The target is ribosomal processing cysteine protease Prp from an Oscillospiraceae bacterium: MTKVVFFADSDSRICGFEISGHSTEAEKDAEGKIVCSAVSSAAYMTANTVSDIIGDEINSEVLDGYMRIIVKHPSEASQKVLEGFKLHISELSKQYQTRITTLTEV

Starting nanobody (VHH), numbered sequentially rather than by an antibody scheme: EVQLVESGGGLVQPGGSLTLSCAASGFTFSKYIMAWYRQAPGKKRELVAYISSRGTTDYMKSVKGRFTISRDNAKNSVYLQMNSLRAEDTAVYYCAASGDSSYKPYWGQGTLVTVSS

Backbone model:
Amino acid sequence: MTKVVFFADSDSRICGFEISGHSTEAEKDAEGKIVCSAVSSAAYMTANTVSDIIGDEINSEVLDGYMRIIVKHPSEASQKVLEGFKLHISELSKQYQTRITTLTEV
Amino acid sequence: EVQLVESGGGLVQPGGSLTLSCAASGFTFSKYIMAWYRQAPGKKRELVAYISSRGTTDYMKSVKGRFTISRDNAKNSVYLQMNSLRAEDTAVYYCAASGDSSYKPYWGQGTLVTVSS
């Protein structure tokens, strides 16, 4: 089970996310490995775009099956990228209803 | 220069206990996730436990309830308390750290734990 937490500020703007349980080594079946890879790939694209393309400062903690990304002062561009990631996870969750749990924290 | 130095490995009988320590330098320790990995001969390196900068922990299934990861930010150190040790826990244990935008973990040199009668 992959758990995705989105962090929001007081204006409900996404400023980061945390993903756990997405290690392909922890998954025992083909569908679970596909979901872990899809979530991980999208998360890295999001983090790299925010930090290396947009240039916003991030704090990152990344290990096998764990990733936490906090954007310290998200620009409008980073907010749009984070919203795109949230949408992507929402769509994956519809396709793999038993594999992904999502929630938002303020 | 980043350095991670493990200590506390050794030979222990089944059912025994060991505490591993990892002293870290060269980065802002309190902002990094810290982890222990292990690698038995002929096997892949596997994540044993992690502790995030916020203190969130998780463990591989086979060690949950027996191992406890902890950190001391004042001493720039992470620990692994290993209780009820079994022969299958025999491995080289590595300290790992992640917390910058490179995403590449830093690795220690490892400390050998042997669980044998």

All structures and binding effects here are model predictions, so experiments might show something different.

Round 1 assessed D100T, and the binder was predicted to fall far short of the starting design. Asp100 in CDR3 had formed a hydrogen bond involving backbone with target Ser60. With threonine, the model could not place the binder reliably. A side chain that branches so close to the main chain may have disfavored the shape this loop needed.

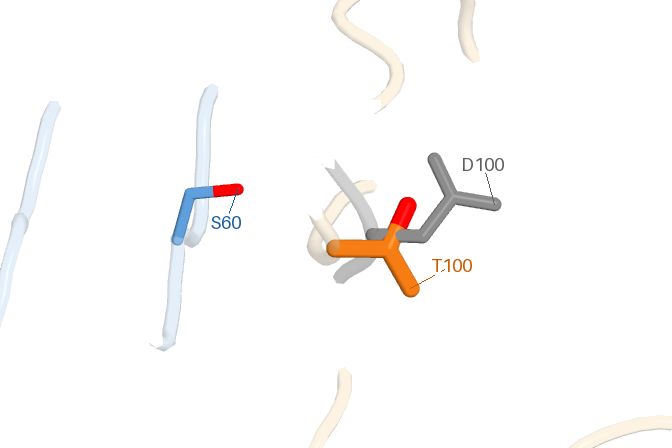
D100T overlaid on the earlier pose, with the old side chain gray, the new one orange and target Ser60 blue. Only one of the repeated predictions is pictured each time, with dashes for its possible hydrogen bonds; some don't hold up in repeat predictions, and the text doesn't count them.

With Y32R+S101H installed in round 2, the nanobody was predicted to be a far inferior binder. Tyr32 in CDR1 had only grazed target Glu61, as Ser101 in CDR3 had grazed target Ser60. The variant had no dependable binding mode. Such light contacts did not explain the loss, and neither change could be blamed separately.

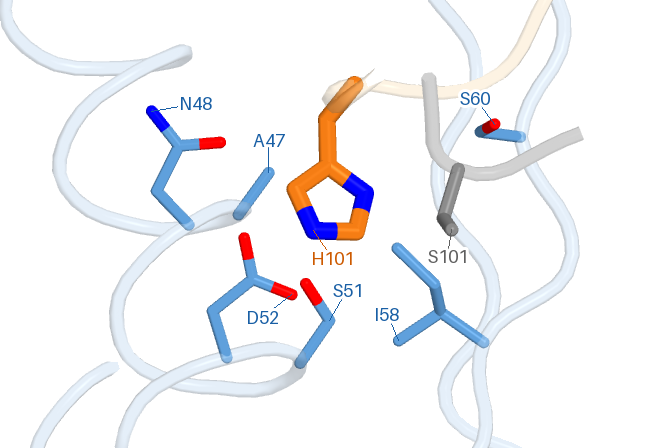
S101H overlaid on the earlier pose, near target Ala47, Asn48, Ser51, Asp52, Ile58 and Ser60.

Here's what G99D did to the starting design in round 3: it sharply lowered predicted affinity. Gly99 in CDR3 had just brushed target Ser60, and the aspartate variant gave no convincing complex. Glycine fits tight spaces and allows unusual backbone angles, either of which could have mattered despite so little contact.

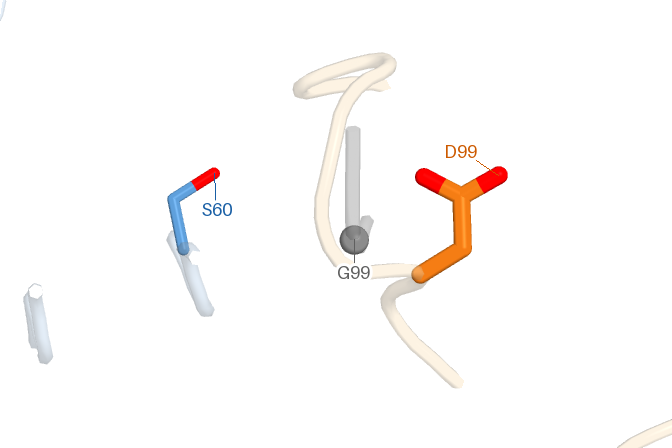
G99D beside target Ser60.

When I33V was introduced in round 4, predicted binding improved. Ile33 in CDR1 had rested against Glu61, Leu63 and Tyr66 on the target's strands. Valine kept those contacts and added a backbone hydrogen bond to Glu61. Being one carbon smaller, it probably let the main chain settle closer while still covering the patch. This became the best design so far.

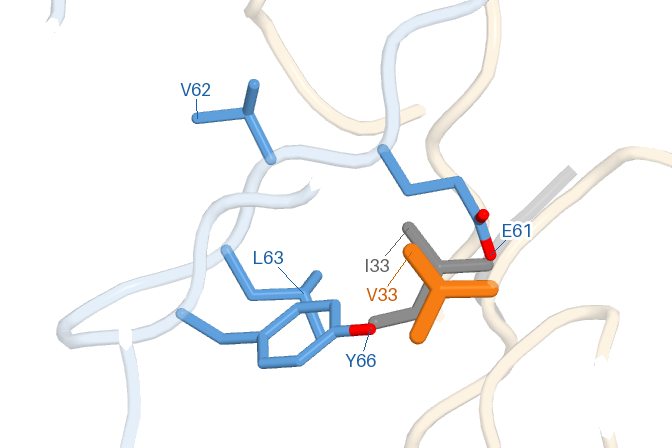
I33V with target Glu61, Val62, Leu63 and Tyr66.

With S52R in round 5, the modelled hold on the target loosened relative to the I33V design. Ser52 in CDR2 had sat against target Tyr66. Arginine hydrogen-bonded to that tyrosine and formed a salt bridge with target Glu61, but also pressed against the like-charged target Arg68. Meanwhile, binder Ser53 lost its hydrogen bonds to Glu61, and binder Ser98 its packing against target Val62. The new salt bridge apparently did not repay those costs.

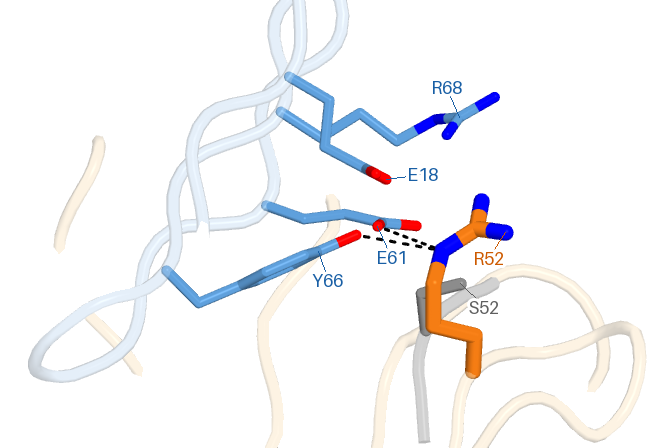
S52R among target Glu18, Glu61, Tyr66 and Arg68.

Round 6 assessed Y50W+G99D, which in the model badly underperformed the best design so far. Tyr50 in CDR2 had lain against target Leu63 and Tyr66, with binder Gly99 close to target Ser60, but the variant could not be positioned with confidence. G99D had already been very damaging alone, so this said little about tryptophan at position 50.

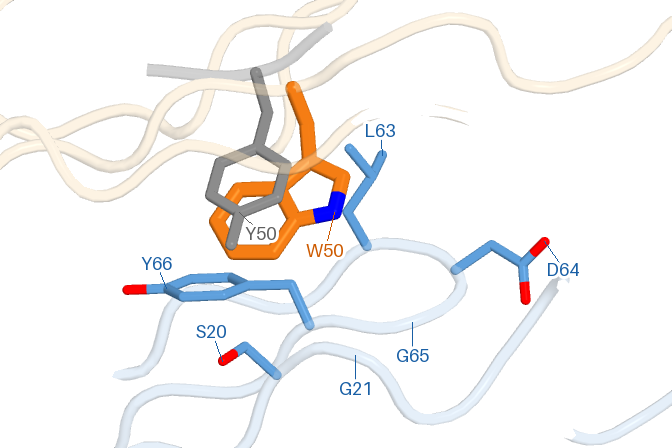
Y50W near target Ser20, Gly21, Leu63 and Tyr66.

With Y103I installed in round 7, the nanobody was expected to be a much poorer binder. Tyr103 in CDR3 had contacted target Tyr44, Ser60 and Val62 and hydrogen-bonded to target Asn48, bridging a helix and a strand. Isoleucine, shorter and lacking a hydroxyl, reached only Val62. Binder Ser98 gained packing against target Glu61, and binder Gly99 and Asp100 paired with the backbone of Ser60, but that seemingly could not replace the link to the helix.

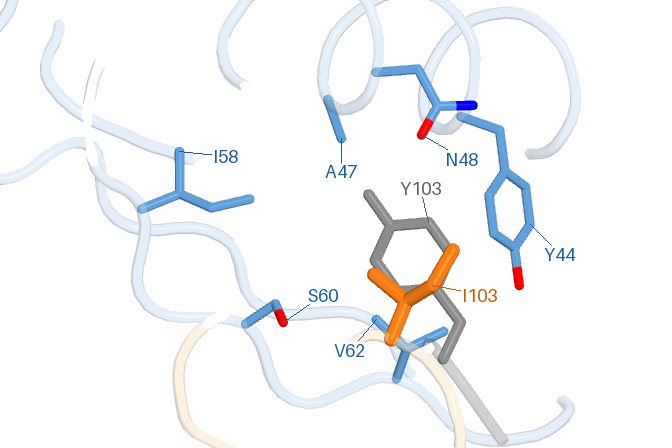
Y103I with target Tyr44, Asn48, Ser60 and Val62.

What S102P did in round 8 was to cut predicted affinity steeply. Ser102 in CDR3 had made no lasting target contact. Proline reached target Val62, but the binder shifted, and its Tyr103 lost both the hydrogen bond to target Asn48 and the packing against Val62. Binder Ser98 lost its Val62 packing too. New hydrogen bonds from binder Ser52 and Thr56 to target Tyr66 and Glu18, respectively, did not compensate. Proline's rigid backbone probably pulled its neighbors out of place.

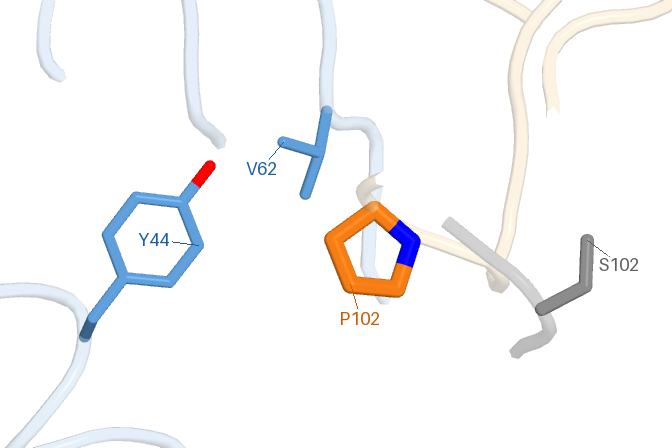
S102P near target Tyr44 and Val62, with the old binder overlaid on the new pose.

When Y50W+Y103W was introduced in round 9, computed binding weakened greatly. Binder Tyr50 had covered target Leu63 and Tyr66, while binder Tyr103 had spanned helix and strand. No reliable arrangement emerged with the tryptophans. Their larger rings may not have fitted, and the hydroxyl available to target Asn48 was gone, but the two effects could not be separated.

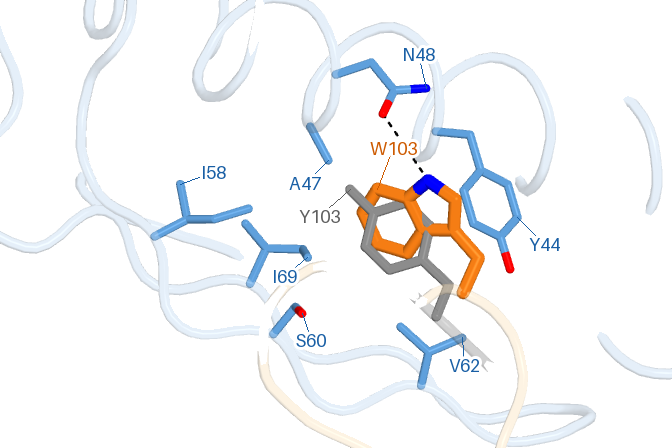
Y103W with target Tyr44, Asn48, Ser60, Val62 and Ile69.

With D100G in round 10, the binder's predicted hold tightened. Where Asp100 had bonded only to target Ser60, glycine made backbone hydrogen bonds to target Asn59 and Ser60, including main-chain pairing with the latter. Binder Gly99 also paired with the Ser60 backbone, and binder Lys31 gained a backbone hydrogen bond to Asn59. Removing the side chain likely let CDR3 lie along the target strand. D100G joined I33V in the best design so far.

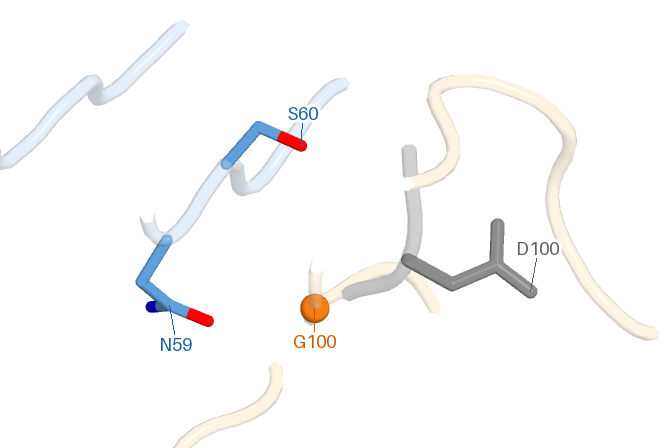
D100G beside target Asn59 and Ser60.

Round 11 assessed Y103I on this new background, and the variant was predicted to underperform the best design so far. Isoleucine touched target Tyr44 as well as Val62 this time, which may be why the penalty was milder. It still lacked tyrosine's hydrogen bond to target Asn48 and contact with target Ser60, and binder Lys31 lost its bond to target Asn59.

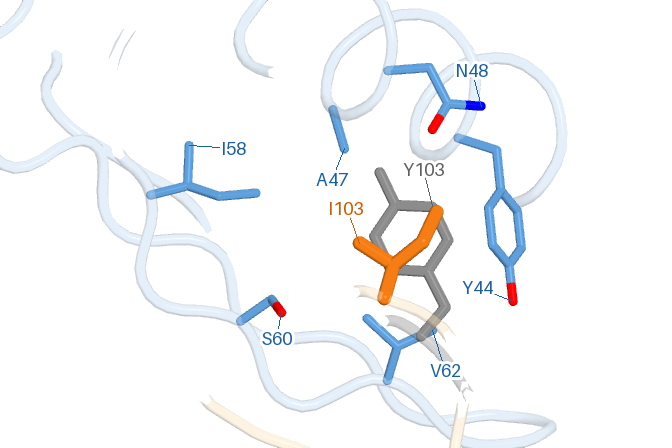
Y103I among target Tyr44, Ala47, Asn48, Ile58, Ser60 and Val62.

With K31D+S52G installed in round 12, the nanobody came out as a superior binder in the model. Asp31 in CDR1 kept lysine's backbone hydrogen bond to target Asn59. Gly52 only skimmed target Glu61 and Tyr66, giving up serine's packing against that ring. However, binder Thr56 now leaned on Tyr66 and hydrogen-bonded to target Glu18, and framework Leu47 met target Asp64. A smaller residue at 52 may have let CDR2 settle in, though neither change was tested alone. Both were carried forward.

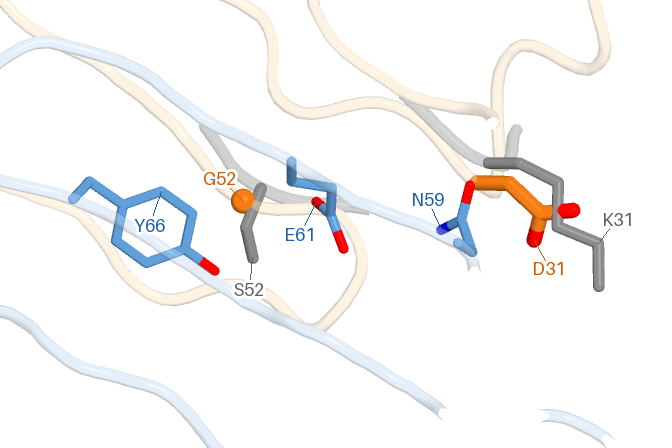
K31D+S52G with target Asn59, Glu61 and Tyr66.

Here's what A35W did to that design in round 13: it drastically reduced computed affinity. Ala35 in CDR1 had tucked against target Leu63, and with tryptophan the model found no trustworthy fit. Where a methyl group already reached the target, a bulky double ring probably had nowhere to go.

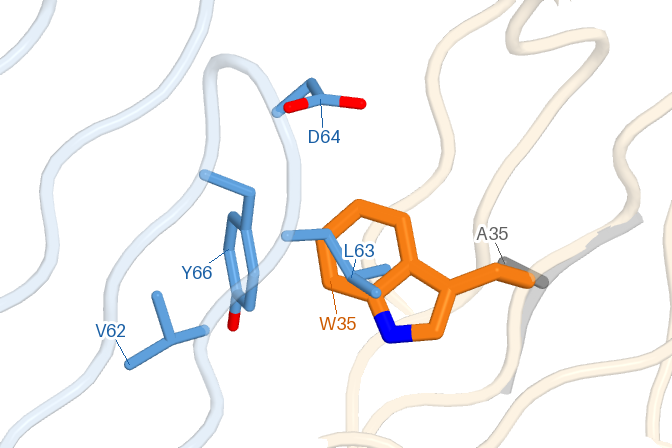
A35W overlaid on the earlier pose, with target Val62, Leu63, Asp64 and Tyr66.

When Y50H+S53M was introduced in round 14, predicted binding became far weaker. In CDR2, Tyr50 had supplied packing against target Leu63 and Tyr66, and Ser53 had hydrogen-bonded to target Glu61. The variant's placement was uncertain. Histidine offers a smaller, more polar ring, and methionine has no hydroxyl for a carboxylate, so either change or both could have been responsible.

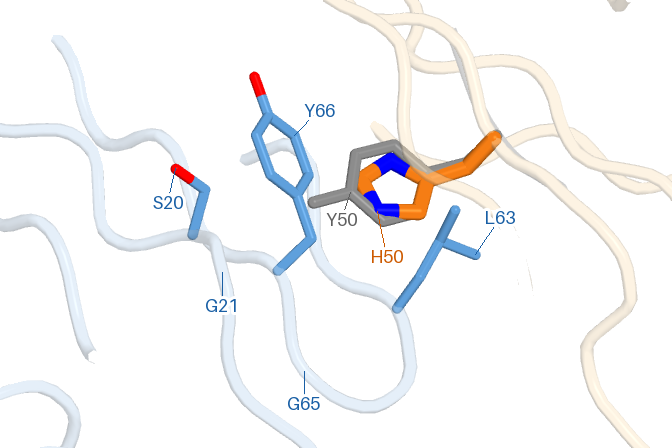
Y50H overlaid on the earlier pose, near target Ser20, Leu63 and Tyr66.

With V33R in round 15, the modelled grip loosened severely. Binder Val33 had nestled against target Glu61, Leu63 and Tyr66, with a backbone hydrogen bond to Glu61. Arginine yielded no credible complex despite that nearby negative charge. Together with valine's advantage over isoleucine, this suggested a snug site suited to a compact nonpolar residue.

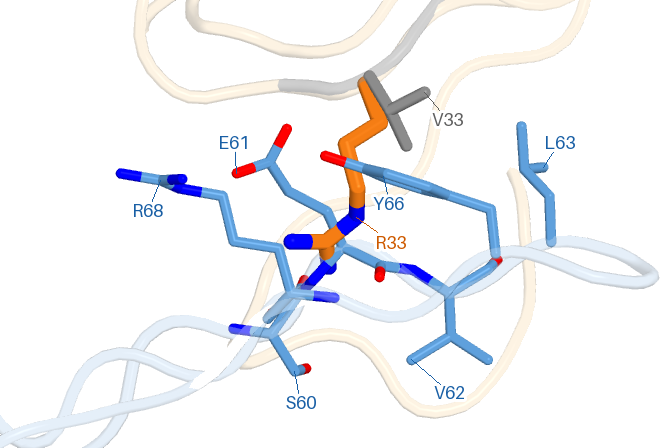
V33R overlaid on the earlier pose, with target Glu61, Leu63, Tyr66 and Arg68.

Round 16 assessed S102P on the current background, and the binder was predicted to do worse than the best design so far. By now its Ser102 had a backbone hydrogen bond to target Ser60, whereas proline, which has no amide hydrogen to donate, made no steady contact. Binder Asp31 lost its bond to target Asn59, binder Tyr50 came away from target Leu63, and binder Ser98 moved its packing from target Val62 to Leu63. Again the disturbance seemed to spread beyond the proline.

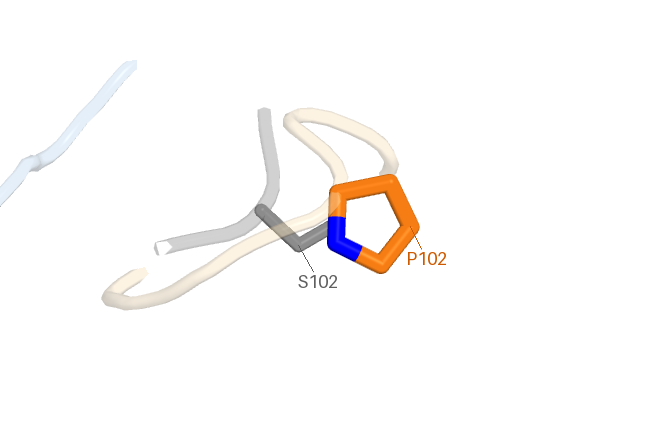
S102P, with no target residue close enough to be drawn.

With G100M installed in round 17, the nanobody was predicted to be a far weaker binder. Its Gly100 had made backbone hydrogen bonds to target Asn59 and Ser60, and methionine left the binding mode unresolved. Since threonine had also fared badly and glycine had beaten aspartate, this position appeared to work best without a side chain.

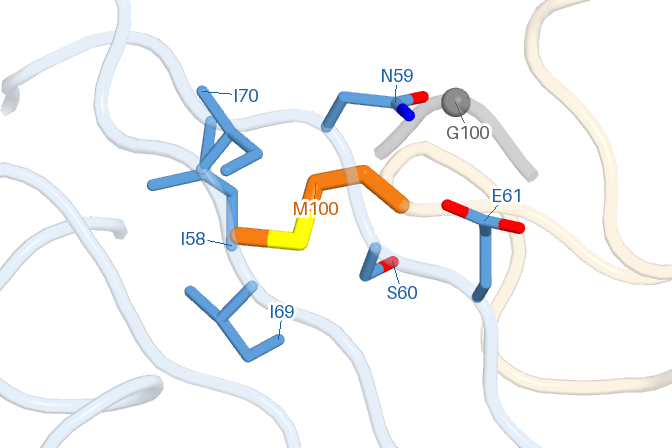
G100M overlaid on the earlier pose, near target Ile58, Asn59, Ser60 and Glu61.

What S101W did in round 18 was to lower expected affinity by a wide margin. Ser101 in CDR3 had made only glancing contact with target Ile58 and Ser60, and the variant could not be placed reliably. Those contacts did not explain the result, although crowding by a large ring would also fit the earlier pair containing S101H.

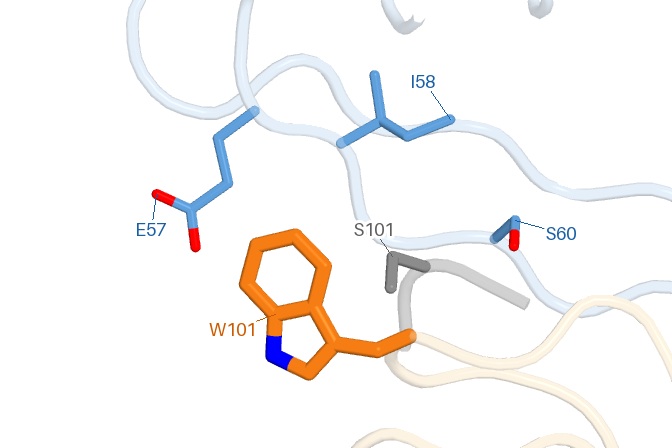
S101W overlaid on the earlier pose, with target Glu57, Ile58 and Ser60.

The best design overall was K31D+I33V+S52G+D100G, which had a confidently modelled interface and ranked far above the start in predicted binding: EVQLVESGGGLVQPGGSLTLSCAASGFTFSDYVMAWYRQAPGKKRELVAYIGSRGTTDYMKSVKGRFTISRDNAKNSVYLQMNSLRAEDTAVYYCAASGGSSYKPYWGQGTLVTVSS

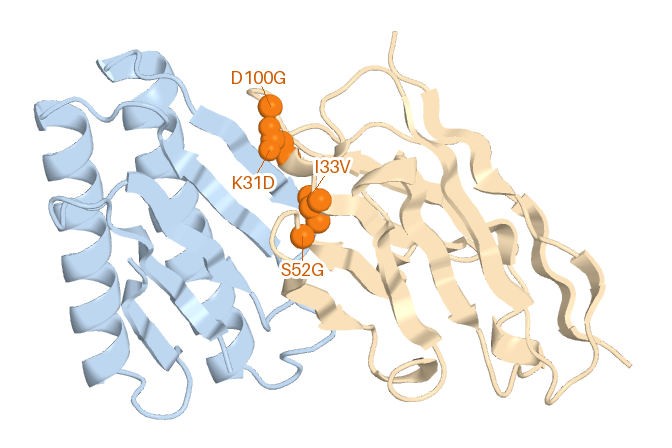
The whole final complex, with the target pale blue, the binder pale orange and the side chains that differ from the start as orange spheres.

Against this target, the predictions favored a binder that lay close along the strand from Asn59 to Leu63. That meant glycines at binder positions 99 and 100 to pair with the backbone of target Ser60, followed by small serines at 101 and 102. Binder Tyr103 supplied a ring and a hydroxyl that reached Tyr44 and Asn48 on the target's helix.

Around target Leu63 and Tyr66, the favored binder surface combined compact nonpolar Val33 and Ala35 with aromatic Tyr50, although Tyr50 was never changed alone. Small hydroxyl residues provided hydrogen bonds, with binder Ser53, Thr56 and Ser98 engaging target Glu61, Glu18 and the Val62 backbone, respectively. Framework Tyr37 and Leu47 met target Asp64, and binder Asp31 and Gly52 were favored as a pair.

In the binder, the predictions argued against bulk at 35 or 101, side chains at 99 or 100, proline at 102 and isoleucine at 103. They also disfavored arginine at 33 or 52, even with target Glu61 close by.